Editing an antibody Fv against ribonuclease P protein component

The target is the ribonuclease P protein component from Gammaproteobacteria: MSAQTYGKTLRLLSPGDFKQVFDKATFRAPHQHFMLLACSNGLEHPRLGLVISKKNVRHAVNRNRIKRQVREYFRLHQQELPAIDCIFLARRGLDQVDSPTLVKQLQAQFKRLSKKALRDNP

The starting heavy and light chains, each numbered sequentially, are: VH: EVQLVQSGAEVKKPGESLKISCKGSGYTDSNFALHWVRQAPGQRLEWMGSIEFSDGSPAYNQKFKDRFVFSLDTSVSTAYLQISSLKAEDTAVYYCARFYVNILDYWGQGTTVTVSS VL: DIQMTQSPSSVSASVGDRVTITCSASQGITGFLNWYQQKPGKAPKLLIYHADNLLSGVPSRFSGSGSGTDFTLTISSLQPEDFATYYCQYNNGGHRTFGGGTKLEIK

Folding the sequences together gives this model.
Amino acid sequence: MSAQTYGKTLRLLSPGDFKQVFDKATFRAPHQHFMLLACSNGLEHPRLGLVISKKNVRHAVNRNRIKRQVREYFRLHQQELPAIDCIFLARRGLDQVDSPTLVKQLQAQFKRLSKKALRDNP
Amino acid sequence: EVQLVQSGAEVKKPGESLKISCKGSGYTDSNFALHWVRQAPGQRLEWMGSIEFSDGSPAYNQKFKDRFVFSLDTSVSTAYLQISSLKAEDTAVYYCARFYVNILDYWGQGTTVTVSS
Amino acid sequence: DIQMTQSPSSVSASVGDRVTITCSASQGITGFLNWYQQKPGKAPKLLIYHADNLLSGVPSRFSGSGSGTDFTLTISSLQPEDFATYYCQYNNGGHRTFGGGTKLEIK
Repeated sequence: MSAQTYGKTLRLLSPGDFKQVFDKATFRAPHQHFMLLACSNGLEHPRLGLVISKKNVRHAVNRNRIKRQVREYFRLHQQELPAIDCIFLARRGLDQVDSPTLVKQLQAQFKRLSKKALRDNP
Repeated sequence: EVQLVQSGAEVKKPGESLKISCKGSGYTDSNFALHWVRQAPGQRLEWMGSIEFSDGSPAYNQKFKDRFVFSLDTSVSTAYLQISSLKAEDTAVYYCARFYVNILDYWGQGTTVTVSS
Repeated sequence: DIQMTQSPSSVSASVGDRVTITCSASQGITGFLNWYQQKPGKAPKLLIYHADNLLSGVPSRFSGSGSGTDFTLTISSLQPEDFATYYCQYNNGGHRTFGGGTKLEIK
């Protein structure tokens, strides 16, 4: 398995996986157009789930573009992230953010999320 | 505070089996793994593998996948390391440690295993 | 596989000395590099996590630094209780390699 691939092992798969992150939400990194939520997972790698509703991003082409961008960022930077389960939660206006700007925002917010995970050791 | 308490020292003969326990207390959630690390006399620390506390899924260092079995009983917060067909080179101190967010933050006191032929 | 090479393998020093221990990775790694102290007959204890973060309760004379392939643990003024063996460990992405250890002995 390549460390750079985004496969089944890197995804939150079940509603229970998502519920656990929402319920615990130990680590948060809010932004105007999205939020990162996370909790520890005990695995040898981070995992990612996406919540991009029609309410917040109306058109499917934009939802699919954003999904692709966030997944690509995660795949390429997974070794820089601690062992946490993350949810990317879209907010209104996200579809108006161009690709280079979104990449910068992802970089900043994942760094912030990682710093919180390090500081909030149990 | 998280504490890991391991079973006592073992003296065994080659070919025998043993099972080391690692009982945890003070866990605030189940979102972690327990790692097994061994240290032969005068040698470096050696990672053997892990077991996820949430579902009992083990992962093994390739060197240790043959005779070593990790298991978990969450009802008593205890992980186990079973070693079969013991060899003299299995003589070591065996540690369990909690993995949380890329850190081994709490360690058991170690279990000394002596295998003499 | 990523190998972690510690140097020196041992060092002899006096109370009050400044000591630097290095840990080198065989290829570039992220900063999930931890430092542990181990005294004879005892389990390792975490000192520094993720390259440069001091664990709560660890004396401030201990510090960590580094990135890429080279990482250091520094003890700014040795105390009698600091004589021990020190290990680095990279713990990320399926790589869980310990360095060979550095034994710190009283001169």

All structures and binding effects described here are computed predictions, and none is an experimental measurement.

1. The first round makes heavy S50R and light T30I. Heavy S50, in CDR-H2, grazes target E44, while light T30, in CDR-L1, lies against target Q79 and E80 and hydrogen-bonds to the Q79 backbone. The pair is predicted to be very harmful, and the starting sequence remains the working design. No reliable pose emerges. Isoleucine lacks threonine's hydroxyl and arginine may be too long for its site, but neither edit can be singled out.

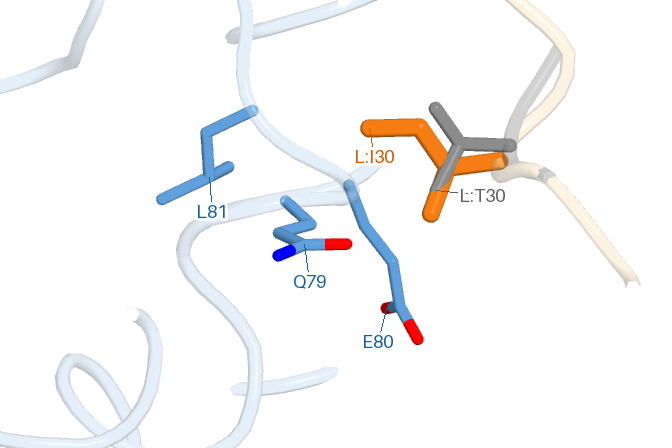
Light T30I is laid onto the earlier pose near target Q79, E80 and L81, with the old side chain gray, the new one orange and the target's residues blue. These views use one predicted model apiece and draw its polar contacts as dashes; the discussion ignores those that don't recur across predictions.

2. Heavy A33P/S54K changes a CDR-H1 alanine that brushes target G42 and a CDR-H2 serine with no lasting contact. The combination is predicted to be helpful and becomes the working design. The pose shifts, and heavy P33 rests against the target's G42–L43–E44 loop. Heavy S50 gains a hydrogen bond to target E44 and heavy F99 packs against that glutamate, while heavy N31 loses its bonds to target Q20 and S40. A closer fit to the loop may outweigh both that loss and the like charges of heavy K54 and nearby target R47.

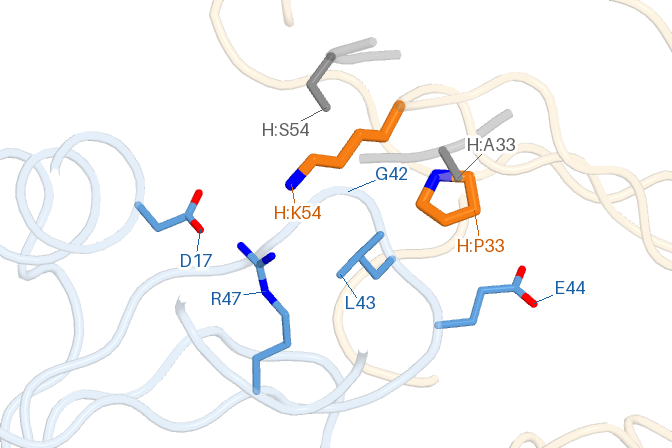
Heavy A33P/S54K is shown with target G42, L43, E44 and R47.

3. Light G94L adds a side chain at a CDR-L3 position that has no steady contact. It is predicted to be helpful and is carried forward. The leucine only skims target Q79, so the benefit may be indirect, perhaps through a less flexible loop. Heavy H35 now meets target E44, light F32 reaches target L118, and light Y49 bonds to the target R119 backbone. Light T30 and N92 loosen their hold on target Q79.

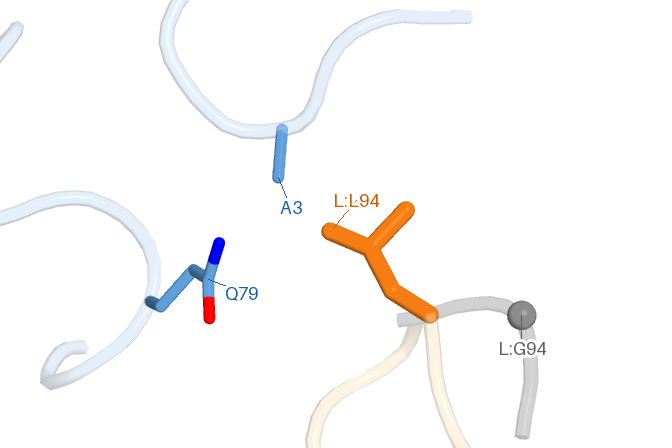
Light G94L is shown with target A3 and Q79.

4. Heavy F99S and light Y49S replace two aromatic residues. Heavy F99, in CDR-H3, covers target E44 and A83. Light Y49, in the framework, contacts target L118, R119 and N121 and bonds to the backbone of the first two. This round is predicted to be harmful and is dropped. The serines scarcely reach target E44 and L118, and heavy H35 and S50 also let go of E44. Serine is probably too short to replace a ring at one or both sites.

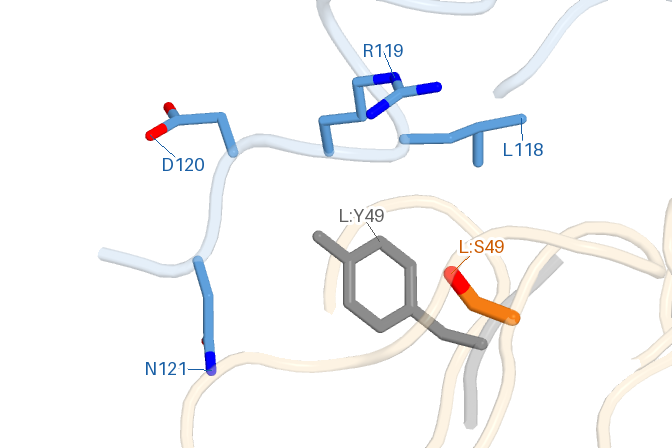
Light Y49S is shown with target L118, R119, D120 and N121.

5. In heavy F32N/P33S, the outgoing phenylalanine touches target S40 and the proline lies along target G42, L43 and E44. The change is predicted to be harmful, so the working design stands. Heavy S33 bonds to the target G42 backbone, heavy N31 gains backbone bonds, and heavy D29 forms a salt bridge with target K24. However, heavy H35, S50 and F99 all lose target E44, which suggests that holding this glutamate matters more than the added polar contacts.

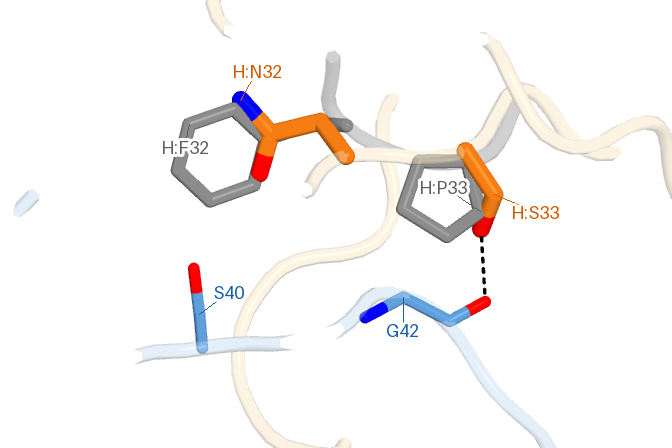
Heavy F32N/P33S is shown near target S40 and G42, with the old binder laid onto the new pose.

6. Next come heavy N102F and light N92E. Heavy N102, in CDR-H3, sits against target P82 and bonds to the A83 backbone, whereas light N92, in CDR-L3, only grazes target E44 and Q79. Together the edits are predicted to be strongly harmful and are discarded. The model finds no dependable pose. Phenylalanine cannot make asparagine's side-chain hydrogen bond, and the new glutamate may be repelled by target E44.

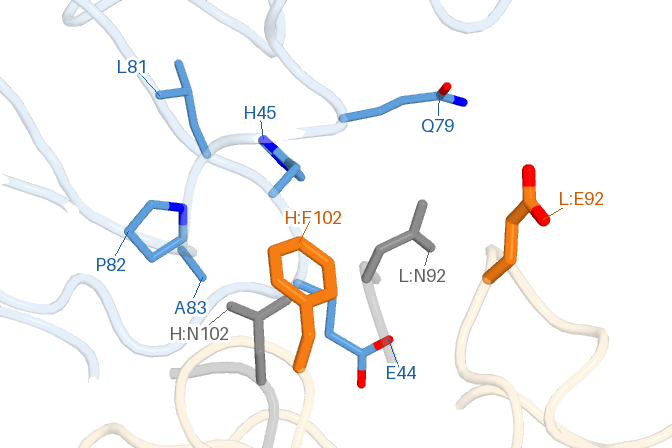
Heavy N102F and light N92E are shown with target E44, Q79, P82 and A83.

7. Heavy Y100I/N102R alters two CDR-H3 residues, the tyrosine spanning target S40, N121 and P122 and the asparagine bonded to the target A83 backbone. This pair is predicted to be severely harmful and is not kept. The pose is again uncertain. Both replacements of heavy N102 are bulkier than asparagine, which may matter so close to the target backbone, but each comes with a second edit that could be responsible.

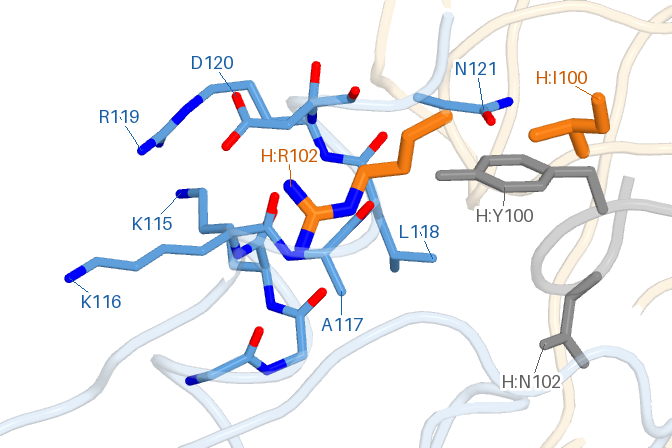
Heavy Y100I/N102R is laid onto the earlier pose beside target residues L113 through N121.

8. Heavy F32L removes the ring that touches target S40, and light N92D changes the residue lying loosely by target E44 and Q79. The result is predicted to be harmless but no better, leaving the working design unchanged. The leucine brushes target N41 and G42, and the aspartate barely meets E44. Both positions appear peripheral, and negative charge alone at light 92 seems an unlikely explanation for round 6.

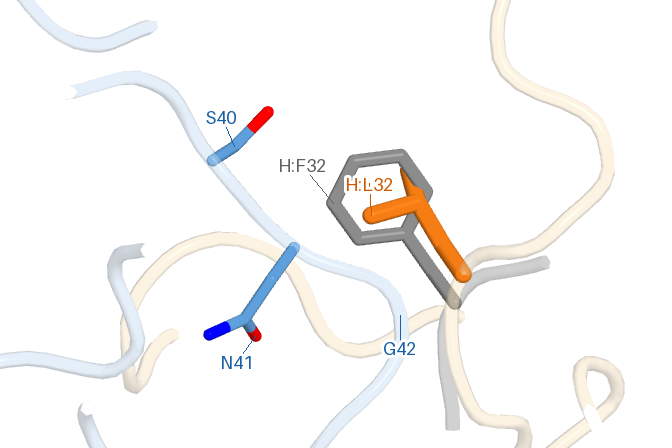
Heavy F32L is shown with target S40, N41 and G42.

9. Heavy R98I is paired with light T30N. The arginine, at the base of CDR-H3, has no stable target contact, and the threonine now rests on target E80. The variant is predicted to be very harmful and is set aside. With no trustworthy pose, contacts cannot explain the result. An arginine here often supports the shape of CDR-H3, so the damage could arise within the antibody.

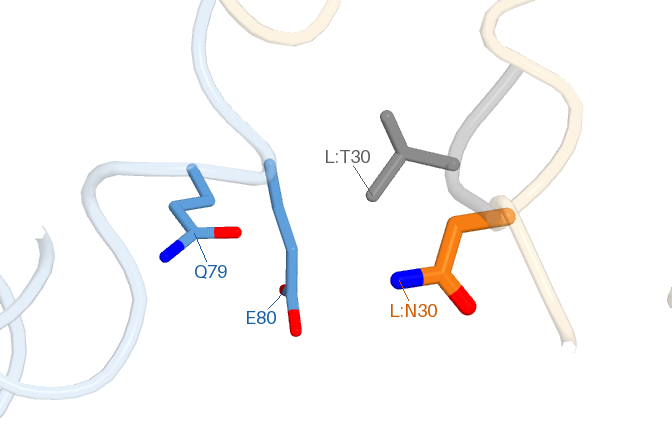
Light T30N is laid onto the earlier pose near target Q79 and E80.

10. This round combines heavy I103V and light F32R. The CDR-H3 isoleucine just reaches target N121, while the CDR-L1 phenylalanine lies across target E80, L81, P82 and L118. The edits are predicted to be highly harmful and are not retained. No convincing pose results. Putting a charge on a largely nonpolar patch is the likelier cause, although this pair cannot establish that.

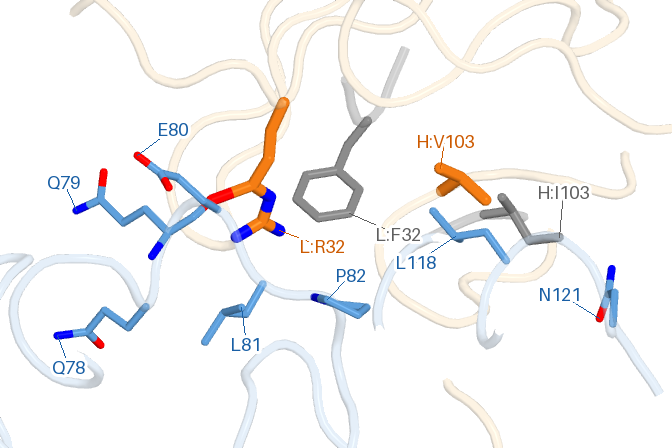
Light F32R and heavy I103V are shown with target E80, L81, P82, L118 and N121.

11. Heavy Y100Q and light T30Q put glutamine in place of the tyrosine on target S40, N121 and P122 and the threonine on target E80. The pair is predicted to be very harmful, and the working design stays. Light Q30 keeps the E80 contact. Heavy Q100 bonds to target N121 but no longer covers S40 or P122, and heavy H35 loses target E44. Loss of the broad ring would fit this round and round 7, though the companion edits may contribute.

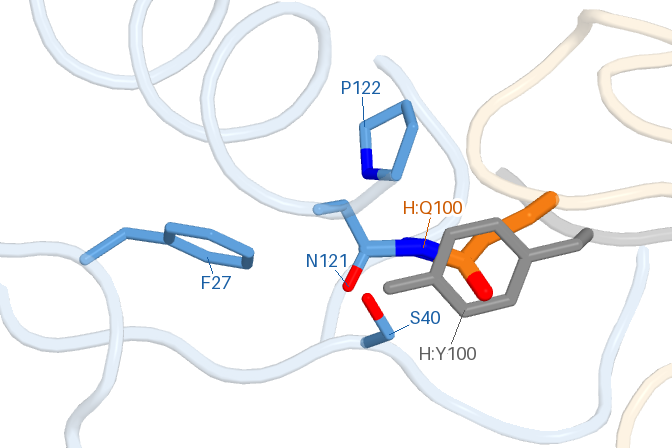
Heavy Y100Q is shown with target F27, S40, N121 and P122.

12. Light F32R is now tried alone, replacing the ring on target E80, L81, P82 and L118. Even by itself it is predicted to be strongly harmful, and it is dropped. The arginine touches target E80 and bonds to the Q79 backbone but abandons the three nonpolar residues. Heavy F99 and Y100 also lose contacts. Hydrophobic coverage appears essential here, and this edit could account for round 10 without heavy I103V.

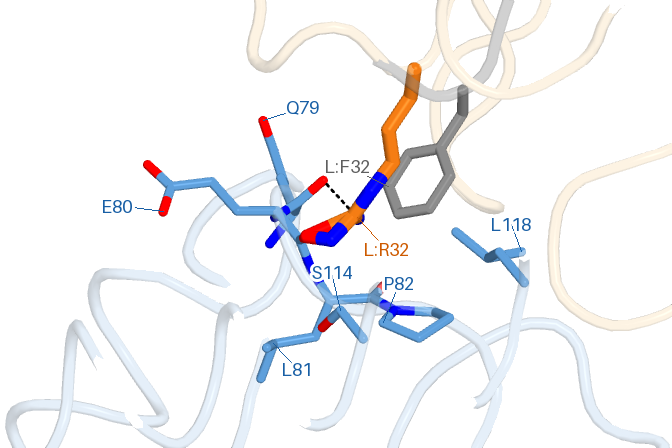
Light F32R is shown with target Q79, E80, L81, P82 and L118.

13. Light L55M changes a CDR-L2 leucine that hardly touches target P122. The edit is predicted to be harmless, with no clear gain, and is not adopted. Methionine settles against the proline, but contact at the very end of the target chain probably counts for little.

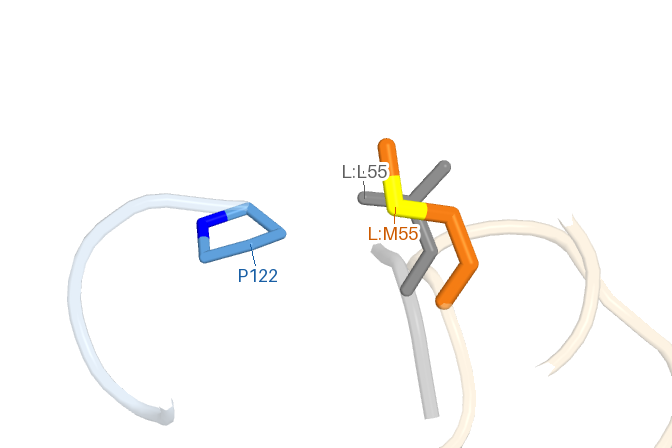
Light L55M is shown with target P122.

14. Heavy F32Y adds a hydroxyl to the ring beside target S40. This is predicted to be harmless and leaves the working design as it is. The tyrosine hydrogen-bonds to S40, and heavy Y100 trades its contact with target N121 for a bond to D120. The new bonds may simply replace bonds to water.

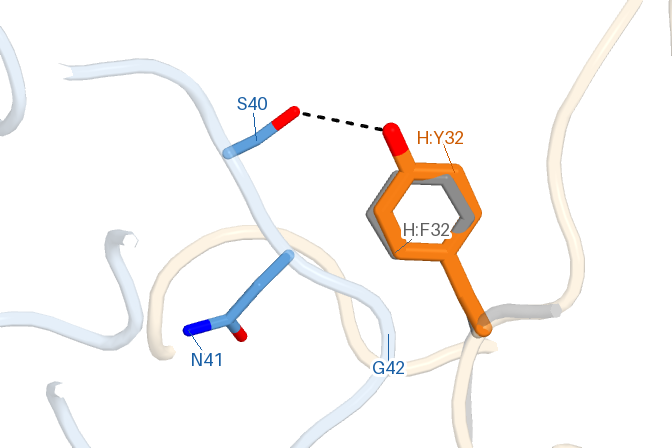
Heavy F32Y is shown with target S40, N41 and G42.

15. Heavy V101Y enlarges a CDR-H3 residue that rests on target P82. The larger residue is predicted to be harmful and is not kept. It reaches target F27, S40 and I84 in place of P82, while heavy Y100 loses target S40 and light Y49 loses its bond to the target R119 backbone. The ring seems to gain its contacts at its neighbours' expense.

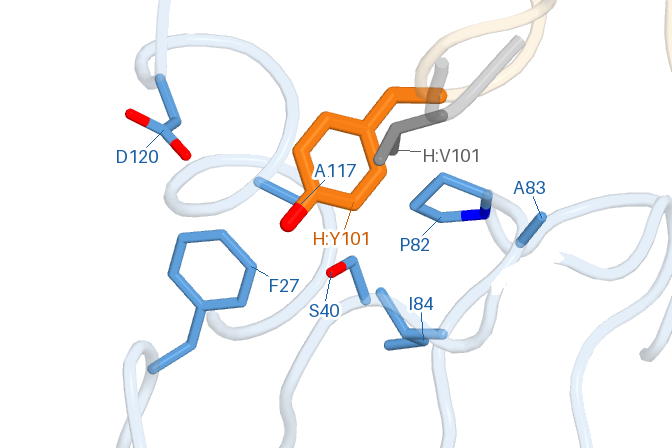
Heavy V101Y is shown with target F27, S40, P82 and I84.

16. Heavy S30T/E52V changes a CDR-H1 serine with no steady contact and a CDR-H2 glutamate lying against target L43. The pair is predicted to be helpful and joins the working design. Heavy T30 stays clear of the target, and heavy V52 lightly touches target G42, L43 and E44. Removing a negative charge beside a leucine and near target E44 is a plausible reason, though the two edits are not separated.

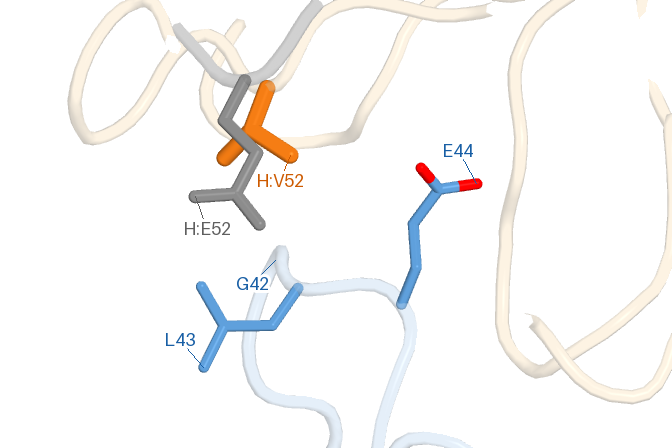
Heavy E52V is shown with target G42, L43 and E44.

The best design carries heavy S30T/A33P/E52V/S54K and light G94L. It is predicted to bind far better than the start, with moderate confidence in the modelled interface.

Its sequence is: VH: EVQLVQSGAEVKKPGESLKISCKGSGYTDTNFPLHWVRQAPGQRLEWMGSIVFKDGSPAYNQKFKDRFVFSLDTSVSTAYLQISSLKAEDTAVYYCARFYVNILDYWGQGTTVTVSS VL: DIQMTQSPSSVSASVGDRVTITCSASQGITGFLNWYQQKPGKAPKLLIYHADNLLSGVPSRFSGSGSGTDFTLTISSLQPEDFATYYCQYNNGLHRTFGGGTKLEIK

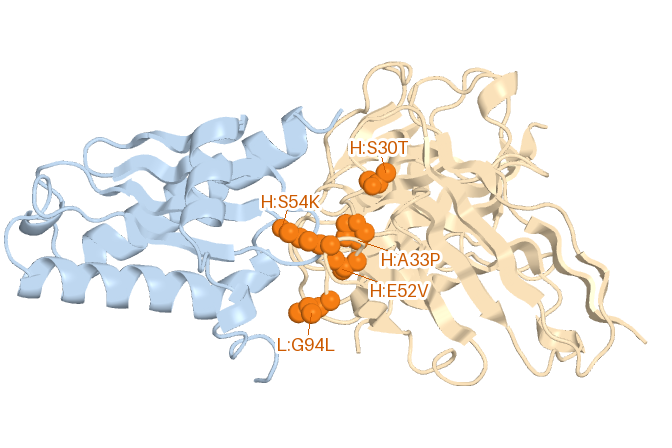
The final complex is shown with the target pale blue, the binder pale orange and side chains that differ from the start as orange spheres.

The predictions favor a binder that encloses the target's G42–L43–E44 loop. Heavy P33 and F99 supply nonpolar surface, heavy H35 and S50 hydrogen-bond to target E44, and light R96 pairs with its charge. The best design also has an uncharged residue at heavy 52 and a leucine at light 94, which appears to act indirectly.

Across target L81, P82 and L118, the predictions favor a hydrophobic ring at light 32, with compact heavy V101 beside P82. With less certainty, since these were only changed in pairs, they favor keeping heavy N102 for the target A83 backbone, tyrosines at heavy 100 and light 49 for the target's C-terminal stretch, and light T30 and heavy R98. Heavy 32 and light 55 tolerate similar side chains. The changes to avoid are arginine at light 32, extra bulk at heavy 101, and trading broad packing or the hold on target E44 for scattered hydrogen bonds.